# Designing a minibinder against a nitrile hydratase beta subunit domain

A phenylalanine stands out on the target's surface, at the start of a strand that runs beside a short helix. The target is a nitrile hydratase beta subunit domain-containing protein from Saccharothrix, and the binder is a 64-residue miniprotein. All structures and outcomes here are computed, with each effect taken from how a model rates the predicted interface, and nothing is measured.

Target sequence: MNELDERAPKPGAQPLWTEGEFANVMHLIAKEQAPRLFAIVEEYGEREDARVAGYGLAHPHHVDVNSVEGDFHLVSQSPERARQLFGISAGSRGVRTHLVWLTNLPEGDEGEG

Starting binder: MRRRRLKDNPFYRLFAERKGVDPDEYEGYRLYIYDLAEEGQLALELVDEETGETHIQYFPVEEQ

That phenylalanine is the target's F72. In the starting model, binder residues 31 to 35 run alongside its strand, making backbone hydrogen bonds with target H73 and V75. Binder P10, F11 and L42 meet the target helix around L85 and S89, while the binder's N-terminal loop lies near target E69 and D71. Each design is built on the best one so far, called the reference, and compared with it.

## P10Q/L14R

P10Q/L14R is predicted to improve binding and becomes the reference. Both positions are in the binder's first helix. P10 rests against target S89, whereas Q10 only grazes I88, S89 and G91, and position 14 makes no lasting contact as either leucine or arginine. These contacts do not explain the gain. Replacing proline does free a backbone NH, but neither swap can be credited alone.

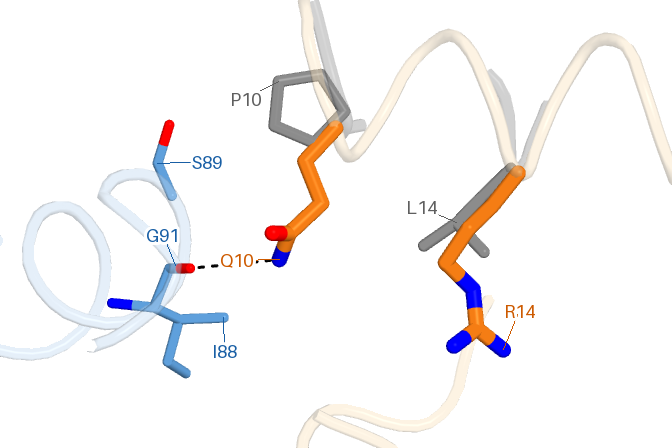
P10Q/L14R with target I88, S89 and G91, with old side chains in gray, new ones in orange and target residues in blue. In every panel, a dashed line is a polar contact in that particular model; the description keeps to bonds found in a majority of the models.

## N9G/D35E

N9G/D35E gives a large predicted loss, and the model can no longer place the binder reliably. Binder N9, in a loop, only brushes target D71 and F72. Binder D35 does much more: its backbone pairs with target V75, and it hydrogen-bonds to S76, forms a salt bridge with R81 and lies against L85. Glutamate keeps the charge but may reach too far for this arrangement, although glycine could also loosen the loop.

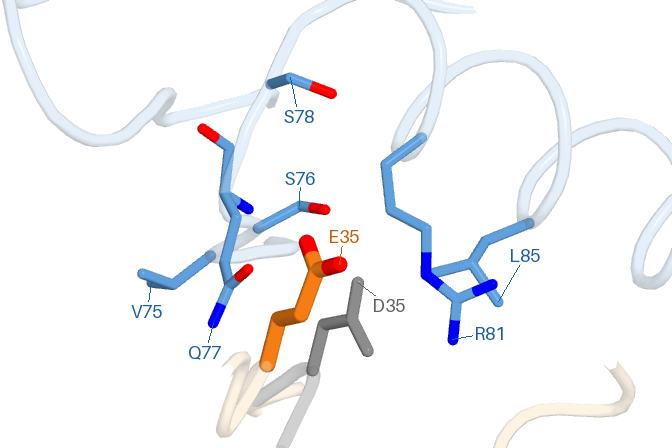
D35E, with the variant laid onto the earlier pose, beside target V75, S76, R81 and L85.

## D35N/Q64N

D35N/Q64N is computed to be strongly unfavorable, again with no dependable placement. Asparagine keeps the size of binder D35 but lacks the charge for a salt bridge to target R81. Q64, the binder's last residue, only skims target I88, so position 35 is the likelier cause.

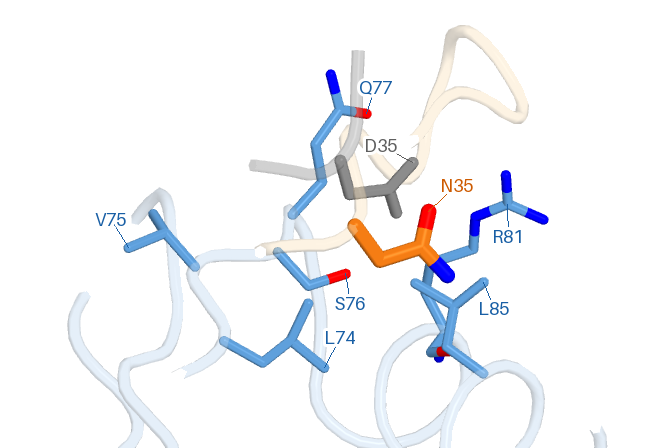
D35N, with the variant laid onto the earlier pose, near target S76, R81 and L85.

## R4F/F11H

R4F/F11H is predicted to impair binding severely, and the binder settles in a different position. Binder R4 forms a salt bridge with target E69, despite the like charge of R51 nearby; F4 lies against F72 instead. Binder F11 leans on target I88 and S89, while the more polar H11 holds no contact. Either the lost charge pair or the lost helix packing could be responsible.

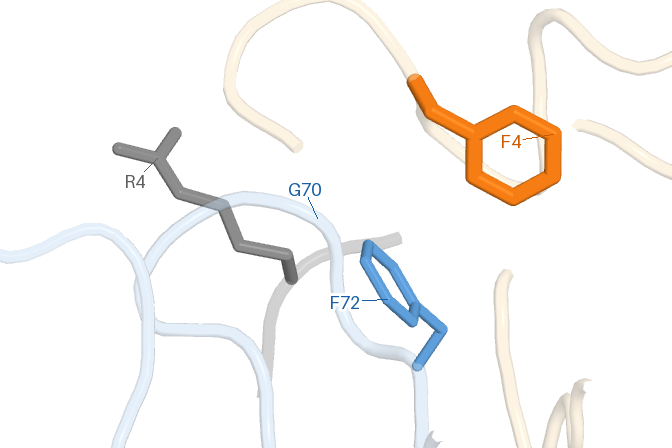
R4F, with the old binder laid onto the new pose, near target G70 and F72.

## E27A

E27A is a predicted loss, so the reference stays. This binder loop position has no persistent contact before or after, and binder A37 even gains one with target Q77. The contacts leave the result unexplained; an effect on the binder's own shape or charge is possible.

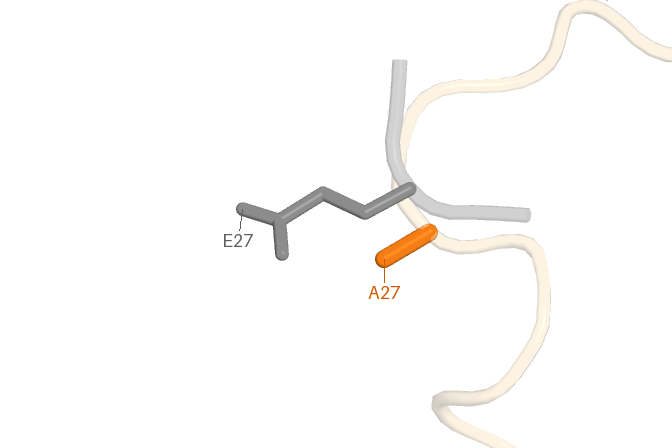
E27A, with no target residue close enough to be drawn.

## Q10P/P23F

Q10P/P23F is computed to be unfavorable. Proline at binder position 10 trades glutamine's light contacts for its original packing against target S89, and loop position 23 stays clear of the target either way. With R14 still present, this hints that Q10 contributes to the earlier gain, but losing P23 could also disturb the binder's fold.

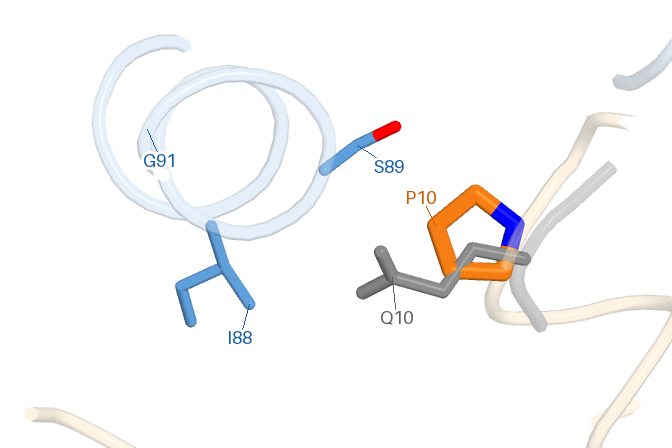
Q10P beside target I88, S89 and G91.

## M1H/Y29W

M1H/Y29W brings a predicted gain and is carried forward. Neither old loop residue holds a contact in the reference. Binder H1 now just reaches target D49, and W29 grazes D71, while binder R30 gives up a hydrogen bond to target N66. Histidine can donate a hydrogen bond to a carboxylate, which may suit D49, but both new contacts are faint and the credit cannot be divided.

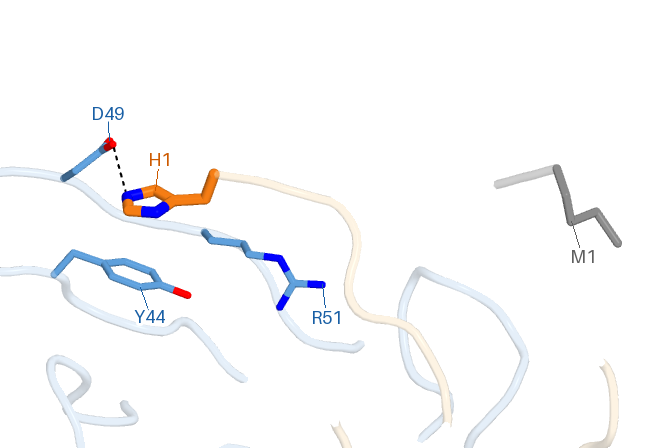
M1H, with the old binder laid onto the new pose, near target Y44, D49 and R51.

## F11L/L31H

A large predicted loss follows F11L/L31H. Binder F11 spans target L85, I88 and S89, whereas the smaller leucine only brushes L85. On the binder's strand, H31 keeps the backbone pairing with target D71 and H73 and the contact with F72, and adds a hydrogen bond to the D71 backbone. Binder L6 and R30 lose their bonds to target D71 and G70, respectively. Thinner helix packing is a plausible cause, as is a polar ring beside F72.

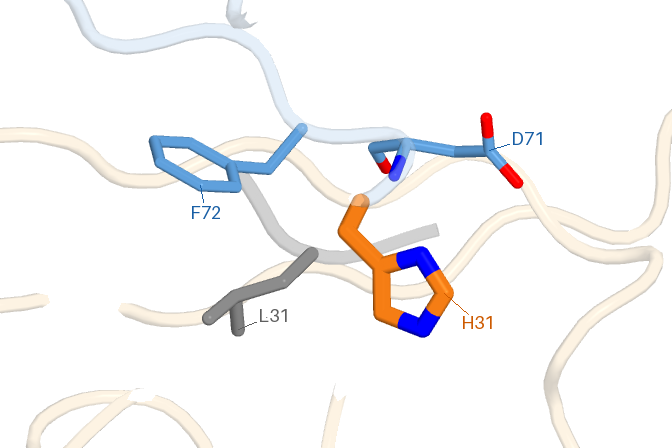
L31H against target D71 and F72.

## R30K

R30K is predicted to improve binding, and this single swap joins the reference. At the start of the binder's strand, arginine hydrogen-bonds to the backbone of target G70 and lies against D71. Lysine drops the bond but stays against D71, and binder R4 gains packing with target R51. The slimmer side chain may let the neighboring parts settle better while keeping a positive charge near the aspartate.

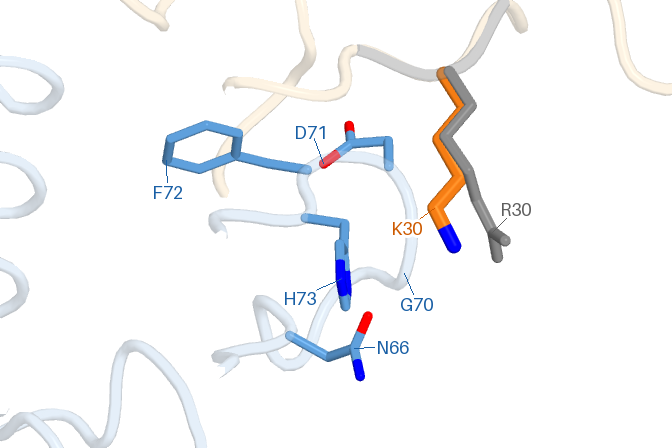
R30K among target N66, G70, D71, F72 and H73.

## R4N/K30R

R4N/K30R is computed to be highly unfavorable. In the reference, binder R4 forms a salt bridge with target E42, hydrogen-bonds to Y44, lies along R51 and bonds through its backbone to E69. The short, neutral N4 manages a hydrogen bond to R51 and contact with E69, but loses E42 and Y44. Binder R30 leaves target D71 for N66, and binder H1 loses a hydrogen bond to D49. Since K30R undoes a favorable swap, both changes may contribute.

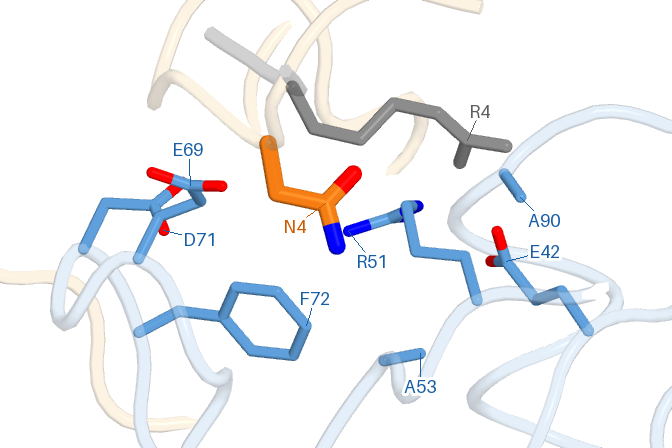
R4N near target E42, R51 and E69.

## F11V/D35N

With F11V/D35N, the predicted loss is large and the model finds no trustworthy arrangement. Valine offers far less surface than binder F11 for covering target L85, I88 and S89, and asparagine again removes the charge facing R81. Either could be enough.

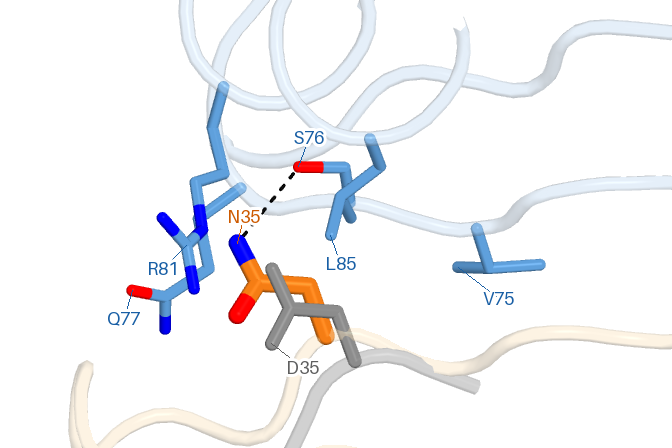
D35N beside target V75, S76, Q77, R81 and L85.

## R4Y/L6F

R4Y/L6F is predicted to impair binding. Binder Y4 lies against target R51 and E69 but lacks arginine's links to E42 and Y44. Binder L6 makes a backbone hydrogen bond to target D71, which F6 only grazes. The H1 bond to target D49 and the K30 contact with D71 also go. Binder A37 and V61 gain contacts with target Q77 and R81, apparently too little to offset the loosened N-terminal loop.

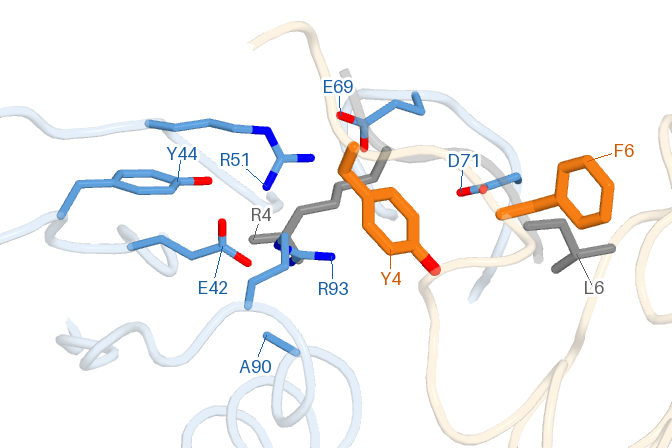
R4Y/L6F with target residues including E42, Y44, R51, E69 and D71.

## L6N/Q10L

L6N/Q10L produces a large predicted loss. Binder N6 loses the backbone hydrogen bond to target D71, although binder Y12 gains a bond to that residue's backbone. L10 preserves what Q10 does in this reference, namely a backbone hydrogen bond with target S89 and packing against S89 and G91. That points toward position 6, where leucine may help shape the loop, though the swaps are not separated.

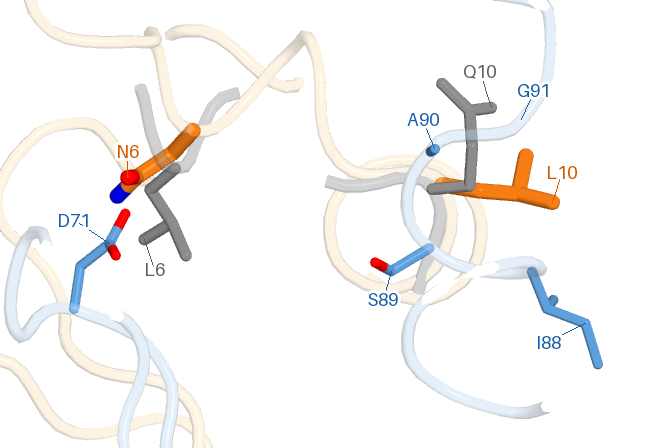
L6N/Q10L with target D71 and I88 to G91.

## Q10P/K30R

Q10P/K30R is computed to be strongly unfavorable. Binder P10 still meets target S89 but loses the backbone hydrogen bond, as might be expected of a residue with no NH, and also the G91 contact. Binder R30 leaves target D71 and only skims N66. Binder R4 trades its Y44 bond for a salt bridge with target E69, moving from the like charge of R51 toward that of R93, and H1 lets go of D49. Both reversals probably matter.

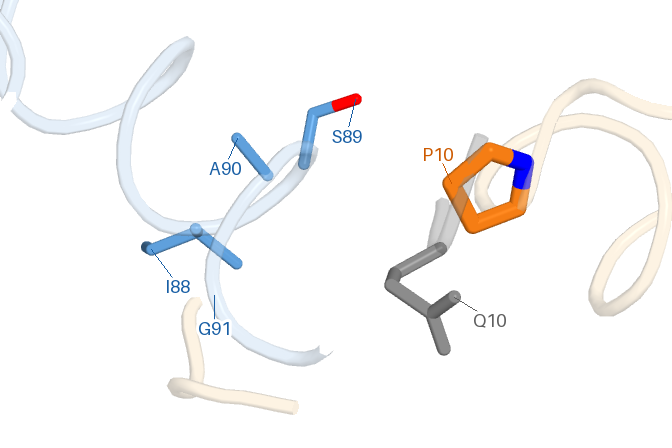
Q10P beside target I88, S89, A90 and G91.

## R5L/I33M

R5L/I33M leaves predicted binding essentially unchanged and is not kept. Binder position 5 only brushes target D71 with either side chain. On the strand, M33 retains isoleucine's backbone pairing with target H73 and V75 and its packing against F72 and L74, and also reaches L85. Binder H1 loses its bond to D49. Position 33 seems to tolerate another hydrophobic residue, though opposing effects could be cancelling.

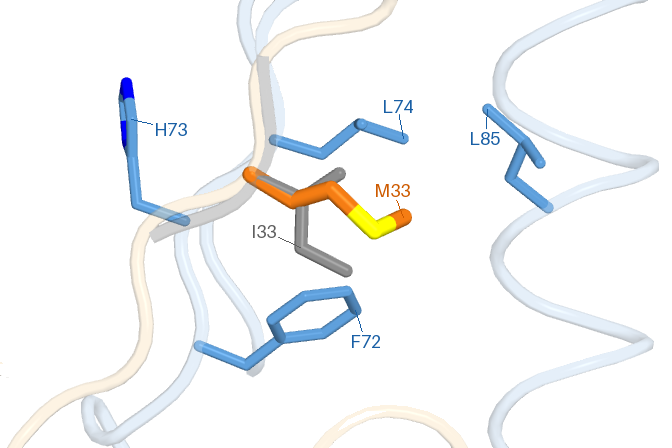
I33M against target F72, H73, L74 and L85.

## L6I/N9M

L6I/N9M is predicted to impair binding greatly, with the binder displaced on the target. Binder I6 loses the backbone bond to target D71, and M9 loses asparagine's light contact with F72 and S89. Binder H1 and R4 also lose their bonds to target D49, E42 and Y44. Either swap may reshape the N-terminal loop enough to pull these contacts apart.

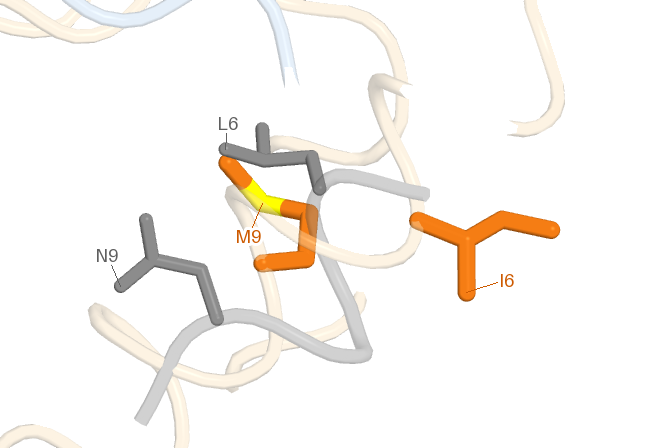
L6I/N9M, with the old binder laid onto the new pose and no target residue close enough to be drawn.

## F11G

F11G alone gives a large predicted loss. Glycine makes none of binder F11's contacts with target L85, I88 and S89, and it may also destabilize the binder's helix. This isolates position 11 as important, consistent with the predicted losses in the designs carrying histidine, leucine or valine there.

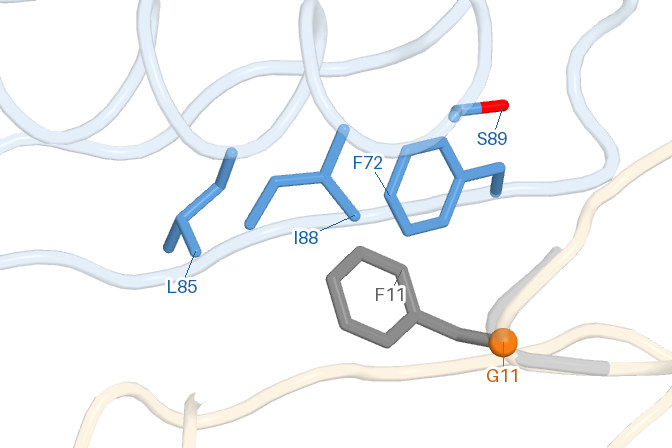
F11G facing target F72, L85, I88 and S89.

## What the predictions favor

The best design is the one reached with R30K, carrying M1H/P10Q/L14R/Y29W/R30K. It is predicted to bind far better than the starting binder, and its interface is modelled with confidence.

Final binder: HRRRRLKDNQFYRRFAERKGVDPDEYEGWKLYIYDLAEEGQLALELVDEETGETHIQYFPVEEQ

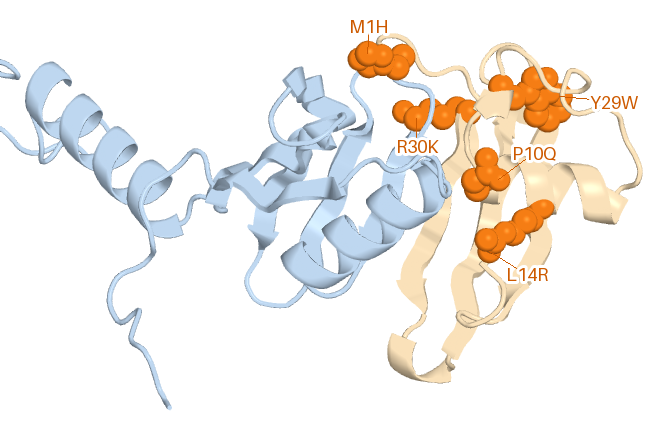
The final complex, with the target in pale blue, the binder in pale orange and the side chains that differ from the start as orange spheres.

The predictions favor a binder strand that pairs with the target backbone from D71 to V75. Hydrophobic side chains at binder positions 31 and 33 cover target F72 and L74, with Y32 and Y34 against H73 and V75. At the strand's end, a short acidic residue, D35, suits target S76 and R81. Every design that lengthens or neutralizes it loses a reliable placement, though each carries a second swap.

Against the target helix, the predictions favor a large hydrophobic ring at binder position 11, spanning L85, I88 and S89, with binder L42 also meeting L85. Position 10 appears to need a backbone free to bond with target S89, as with glutamine. At position 30, lysine is favored over arginine beside target D71.

In the N-terminal loop, the favored arrangement has binder R4 reaching target E42 and Y44, H1 beside D49, and L6 bonding through its backbone to D71, although the evidence here comes from paired swaps. The changes to avoid are smaller or more polar residues at 11, proline at 10, neutral residues at 4, and replacements for L6 or D35. Residues away from the interface also deserve care, since E27A is a predicted loss at a position with no lasting target contact.